Student: The target is NADH dehydrogenase subunit E from Rhodobacterales, possibly just one domain: MKKIAFACAALGMTAACVMPPKDVTQQDLEQFDAAVASIGCDLVGESDYLPVELQTGLTREKLLEVASYKVSTDEAVSLENGGVRLVTGVCTPKEV

The starting minibinder is: SVSSSEEEEIIEELKEELAKLARALKKLKKKYKENGGEVDEEDIEDIKRALRRLNRKIADAYEEGVDEDKLDYIKNNIEFISNTLDKLQ

In silico complex, binder last:
Amino acid sequence: MKKIAFACAALGMTAACVMPPKDVTQQDLEQFDAAVASIGCDLVGESDYLPVELQTGLTREKLLEVASYKVSTDEAVSLENGGVRLVTGVCTPKEV
Amino acid sequence: SVSSSEEEEIIEELKEELAKLARALKKLKKKYKENGGEVDEEDIEDIKRALRRLNRKIADAYEEGVDEDKLDYIKNNIEFISNTLDKLQ
Repeated sequence: MKKIAFACAALGMTAACVMPPKDVTQQDLEQFDAAVASIGCDLVGESDYLPVELQTGLTREKLLEVASYKVSTDEAVSLENGGVRLVTGVCTPKEV
Repeated sequence: SVSSSEEEEIIEELKEELAKLARALKKLKKKYKENGGEVDEEDIEDIKRALRRLNRKIADAYEEGVDEDKLDYIKNNIEFISNTLDKLQ
């Protein structure tokens, strides 16, 4: 495996360019994942945002920044309706 | 048995009710932190009353045959709210 060319080089460049949102801890990121999974893995509208905000303690602004970060790291995908879908952890796609 | 459009409306209504509870509890947690760990019992009772109402609605949805996987997600969030409320008491 080209560990530096595949993961480390991209993550090294991405870590400099794709950083977690400011003032968002690793624990916040883990809580985000758990919260989005708890509502069905999709973060689309107000009825999704409010439970996730409650569970994470994040502001709407930071929650949206985390969602964008997760898309940029391929941990989530953008949906055509304007939301995101988490695709890691318990949200990892699998056959029905 | 419900149609797909009826199911979607039921799920949307349940999610809206859940969101209202989440907003109310978020405000209560803010008061809890600002008031040194004290909250108004009326605020707690209001949320408990809304929880009982939502639990009844979700039970009705299960009986009507609404998608259990979607209902389970909502039920888990109701449990989260209930547990969070217990920590404030």

How does it sit?

Tutor: Binder helix 1 lies along target residues E46 to L54, pairing charges with E46, D48 and E53. Helix 3 meets target S38 to G40, L54 and Q55. All structures and binding outcomes here are computer predictions, not measurements.

Student: What about A19T, A22I and R23Q? Both binder alanines touch target L50, and R23 pairs with target E46.

Tutor: Predicted affinity is lower, with no reliable placement on the target. Crowding near L50 or the lost charge pair could be responsible.

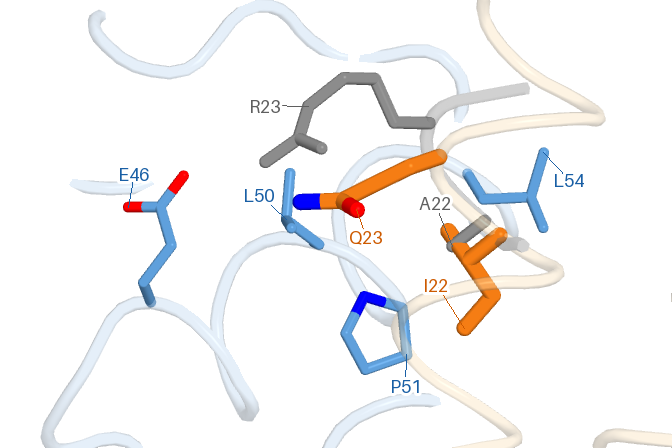
A22I and R23Q near target E46, L50 and L54, with old side chains gray, new ones orange and target residues blue. Throughout, dashed lines are the polar contacts of just the one model drawn; the discussion ignores those that don't recur across predictions.

Student: And A19G with Y73E? A19 touches target S47 and L50; Y73 covers target I39 and G40.

Tutor: This variant ranks lower, and its position is uncertain. Glycine may loosen the helix, while glutamate probably suits greasy I39 poorly.

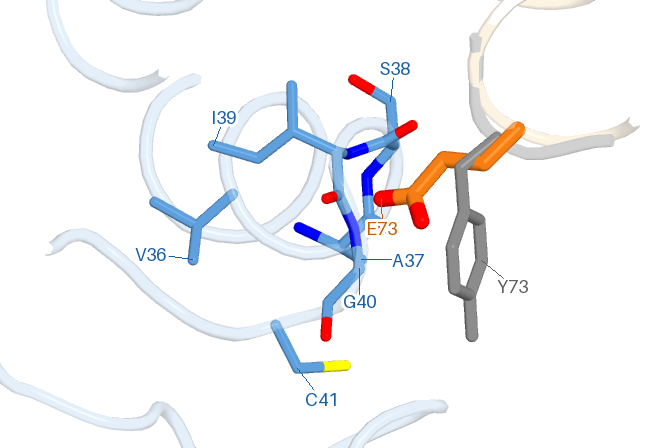
Y73E near target I39 and G40, overlaid on the earlier pose.

Student: Take A19H, N77S and F80R. A19 meets target L50, N77 hydrogen-bonds to target S38 and Q55, and F80 rests against target L54 and Q55.

Tutor: Binding is predicted to be weaker, without a dependable arrangement. Serine may fall short of its partners, and arginine would bring charge beside L54.

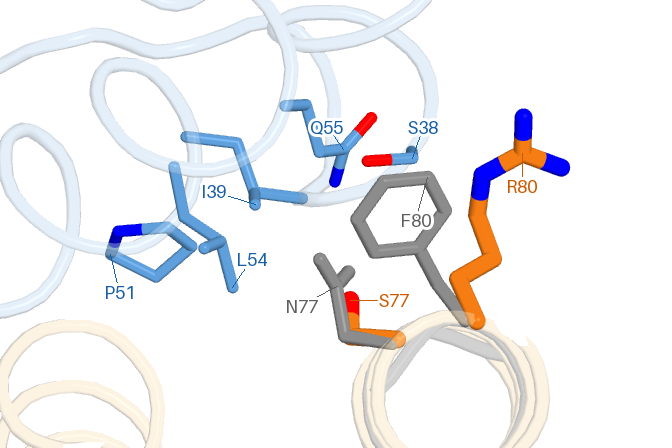
N77S and F80R near target S38, L54 and Q55, overlaid on the earlier pose.

Student: What of A19N, A22G and K26P? The alanines contact target L50; K26 pairs with target E53 and touches L54.

Tutor: They are predicted to impair binding, leaving the docking unclear. Glycine and proline plausibly destabilize helix 1.

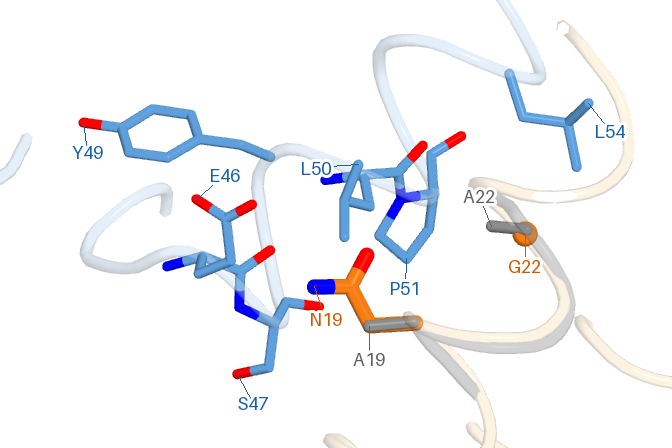
A19N and A22G near target S47, L50 and L54, overlaid on the earlier pose.

Student: How do R23Y, Y73T and F80W fare? The old residues meet target E46, I39 and L54, respectively.

Tutor: The variant is predicted to bind worse, and no clear complex emerges. It gives up a salt bridge and reshapes two packing contacts; any could matter.

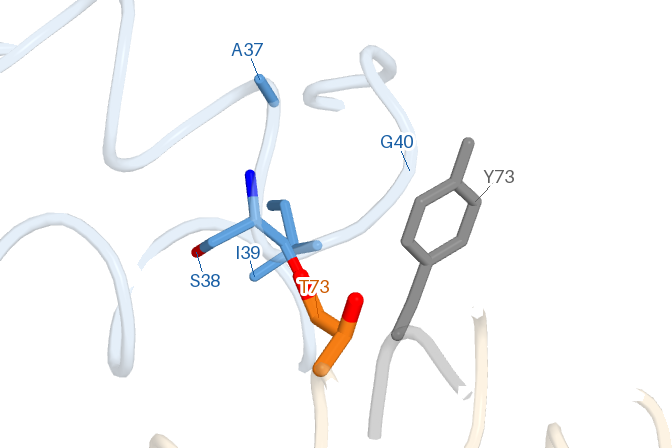
Y73T near target S38, I39 and G40.

Student: And K26L with N77Q? K26 contacts target E53 and L54; N77 bonds to target Q55 and the S38 backbone.

Tutor: Predicted affinity is much higher, making this the current lead. L26 loses the salt bridge but nestles against E53 and L54. Q77 keeps both hydrogen bonds, adds another to S38 and touches target I39. Nonpolar packing and longer reach may both help.

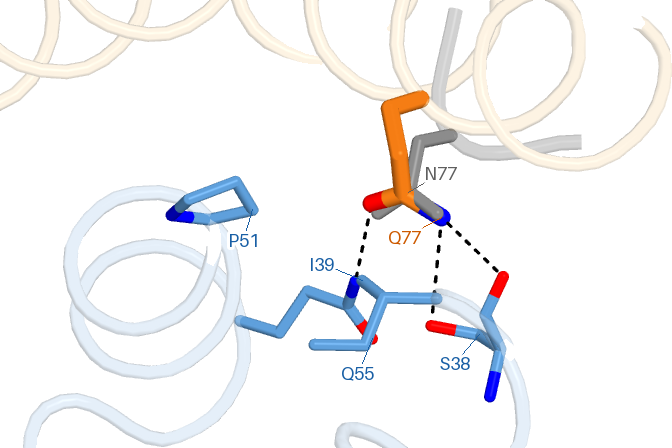
N77Q among target S38, I39, P51 and Q55.

Student: What about Q77H and F80Y? Q77 bonds to target S38 and Q55; F80 lies against target L54 and Q55.

Tutor: This ranks far below the current lead, with no trustworthy placement. Histidine may be unable to reproduce glutamine's bonds, though the substitutions aren't separated.

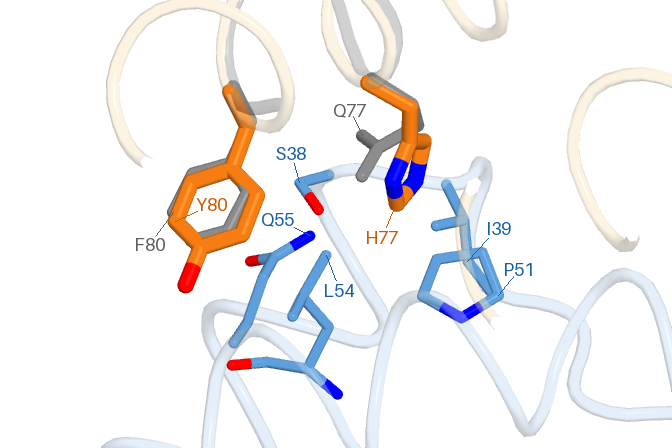
Q77H and F80Y near target S38, L54 and Q55, overlaid on the earlier pose.

Student: Consider R23F, Q77K and F80L, where the old residues engage target E46, S38 and L54, respectively.

Tutor: Predicted binding is much weaker and the geometry unresolved. Phenylalanine cannot pair with E46, and lysine cannot accept hydrogen bonds as glutamine does; either might contribute.

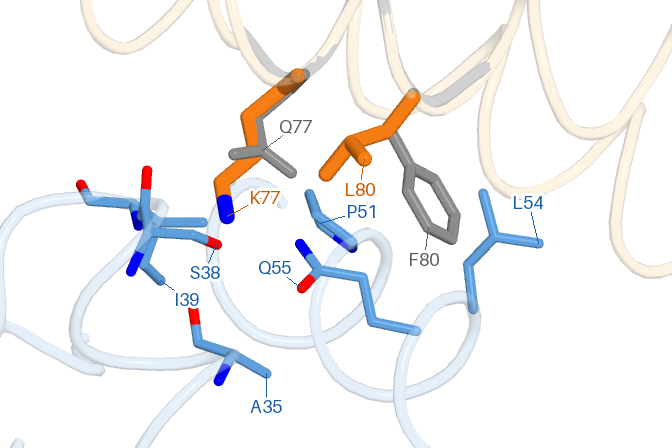
Q77K and F80L near target S38, L54 and Q55, overlaid on the earlier pose.

Student: And K15A, L26K and F80L? K15 touches target S47 and pairs with D48; L26 and F80 both contact target L54.

Tutor: The variant ranks far lower and finds no settled position. Restoring lysine while shrinking residue 80 may leave L54 poorly covered.

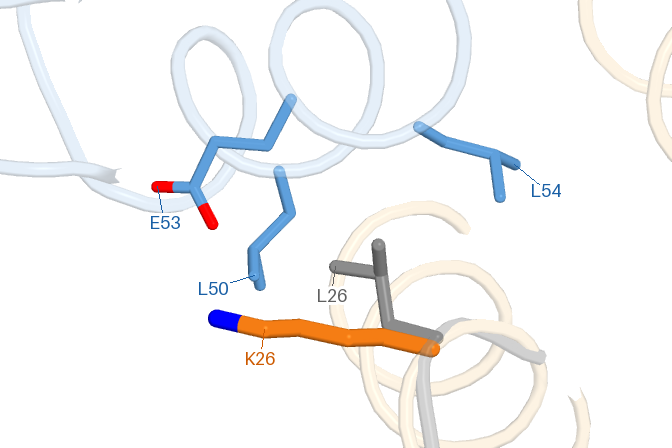
L26K near target L50, E53 and L54, overlaid on the earlier pose.

Student: How about K15H, L26Q and K29E? K15 pairs with target D48, L26 lies against target E53 and L54, and K29 grazes L54.

Tutor: Predicted affinity falls sharply, and the docking is doubtful. Shifting toward negative charge probably suits this acidic surface badly, and leucine's nonpolar contact goes too.

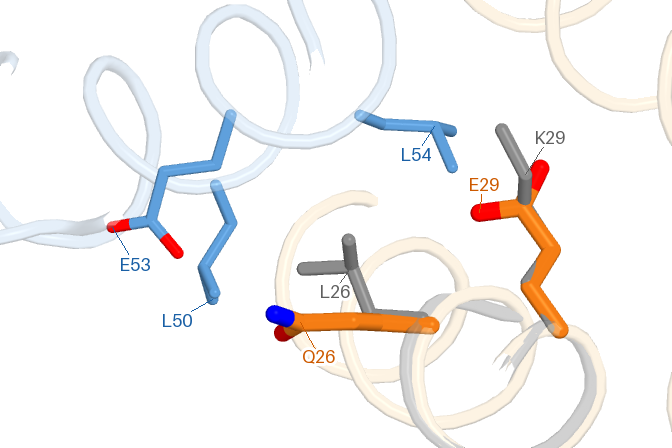
L26Q and K29E near target E53 and L54, overlaid on the earlier pose.

Student: Take R23Y with L26R. R23 meets target E46 and L50; L26 meets target E53 and L54.

Tutor: They are predicted to impair binding greatly, with no credible placement. Any pairing of R26 with E53 apparently cannot replace the original salt bridge and leucine.

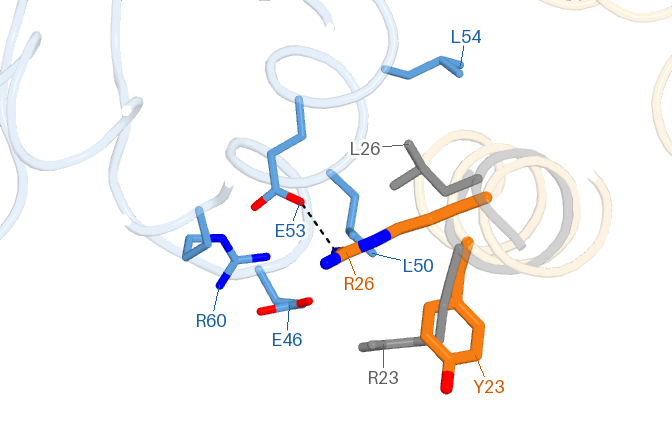
L26R and R23Y near target E46, E53 and L54.

Student: What of L25A, Y73I and F80Y? L25 and F80 touch target L54; Y73 spans target S38 to G40.

Tutor: Predicted binding improves, so this becomes the current lead. A25 and Y80 retain their contacts, I73 touches only I39, and binder K29 gains a hydrogen bond to the L54 backbone. Smaller neighbors may let the helices settle differently. Y80's acceptability here casts suspicion on Q77H in their earlier pairing.

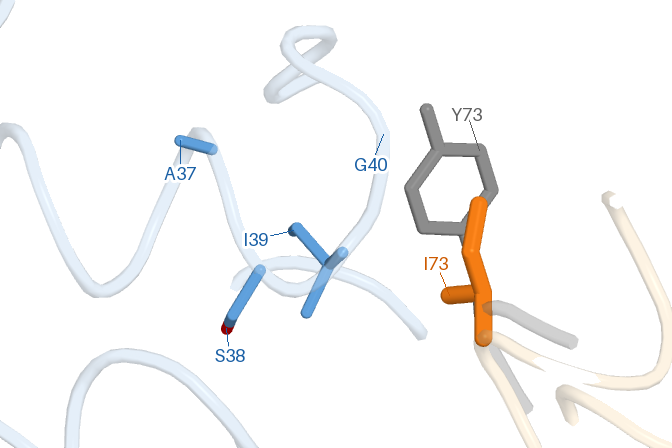
Y73I near target S38, I39 and G40.

Student: And E12D, R23M and Y80W? E12 brushes target S47, R23 contacts target E46 and L50, and Y80 meets target L54 and Q55.

Tutor: This is predicted to bind far worse. D12 has no lasting contact, M23 keeps only L50, and W80 only Q55. Losing the E46 salt bridge and some L54 coverage likely explains it.

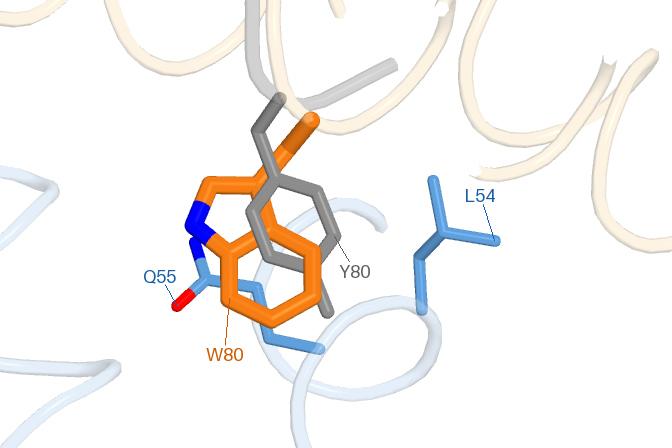
Y80W near target L54 and Q55.

Student: What about E12A, A22M and L26M? E12 skims target S47, A22 touches target L50, and L26 contacts target E53 and L54.

Tutor: It ranks much lower, with an uncertain binding mode. Methionine may be too bulky at 22, though that substitution isn't isolated.

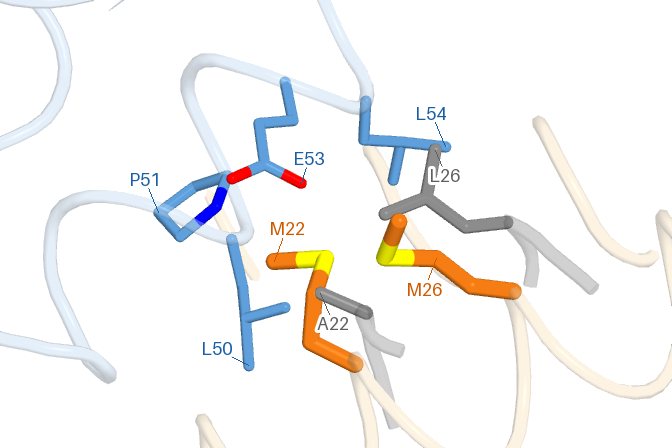
A22M and L26M near target L50, E53 and L54.

Student: How do A19V, L21V and E45Q fare? A19 touches target S47; binder L21 and E45 make no consistent target contact.

Tutor: Predicted affinity is essentially unchanged, so the current lead stays. V19 reaches target E46, S47 and L50, and Q77 gains target P51. However, K15 loses its D48 salt bridge and A22 its L50 contact, perhaps cancelling those gains.

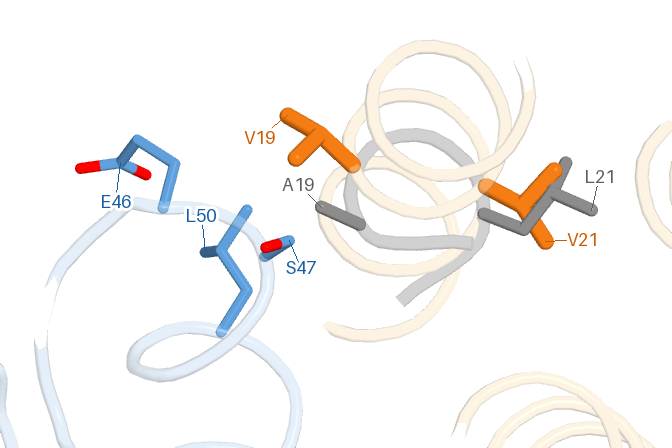
A19V and L21V, shown with target E46, S47 and L50.

Student: And L18F, A19V and K30R? L18 grazes target P51, A19 touches target S47, and K30 has no regular partner.

Tutor: This is predicted to bind more tightly and becomes the current lead. F18 covers S47 and P51, and V19 again reaches E46, S47 and L50. R30 pairs with target E53 and hydrogen-bonds to the target L58 backbone. Binder I81 gains target L54 as A25 leaves it, and the K15–D48 bridge disappears. Since valine brought no net gain before, F18 or R30 probably helps.

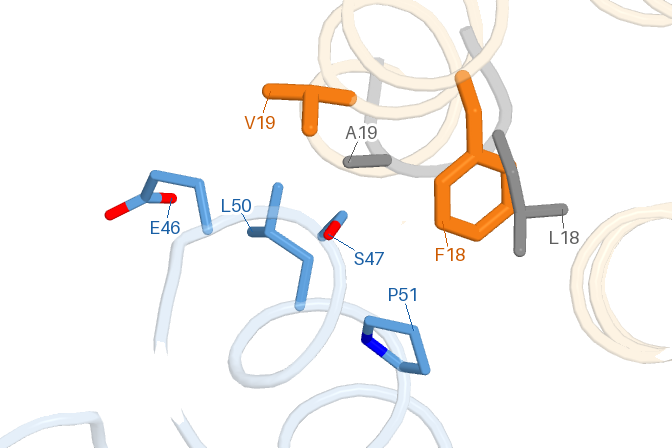
A19V and L18F against target E46, S47, L50 and P51.

Student: What of K31L, I58V and D69I? None of these binder positions steadily contacts the target.

Tutor: The variant ranks about level, and the current lead stands. The new residues stay off the interface too. The F18–S47 contact and R30–E53 bridge drop out, so these may be dispensable.

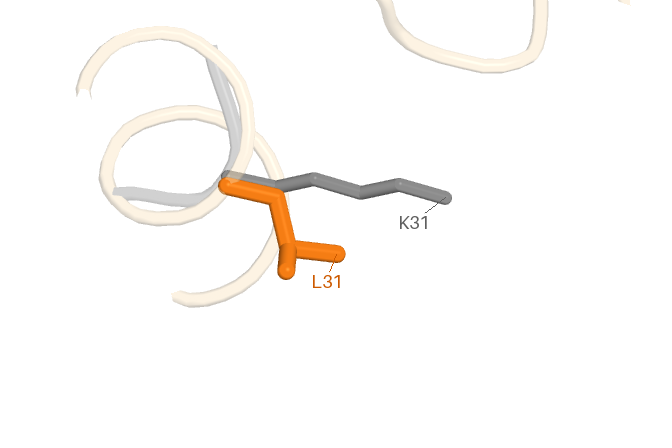
K31L, with no target residue close enough to draw.

Student: Which design is best overall, and what does this target want?

Tutor: The one carrying L18F, A19V, L25A, K26L, K30R, Y73I, N77Q and F80Y ranks far above the start, with a confidently predicted interface: SVSSSEEEEIIEELKEEFVKLARAALKLKRKYKENGGEVDEEDIEDIKRALRRLNRKIADAYEEGVDEDKLDIIKNQIEYISNTLDKLQ

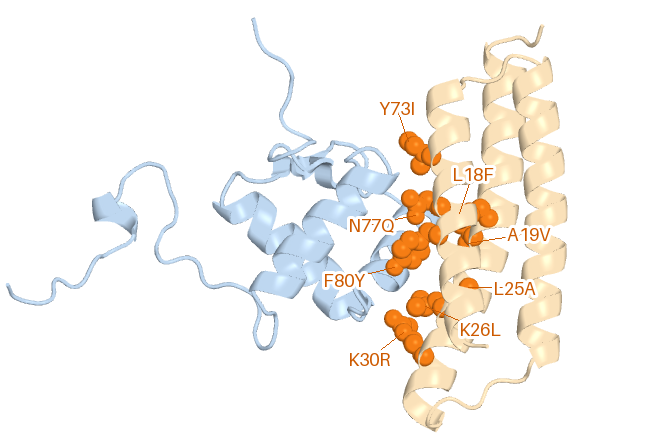
The final complex, with the target pale blue, the binder pale orange and side chains differing from the start as orange spheres.

Tutor: The predictions favor nonpolar cover for target L50, P51 and L54: binder F18, compact V19, small A22, L26, I81, and phenylalanine or tyrosine at 80. Binder I73 suffices against target I39. Around that core, they favor glutamine at 77 for target S38 and Q55, arginine at 23 for target E46, and K29 and R30 reaching the target backbone. The D48 salt bridge appears optional.

They disfavor glycine or proline in helix 1, polar residues at 19 and 26, bulk at 22, losing R23, and leucine, arginine or tryptophan at 80. These substitutions always come in groups, so each individual preference remains an inference.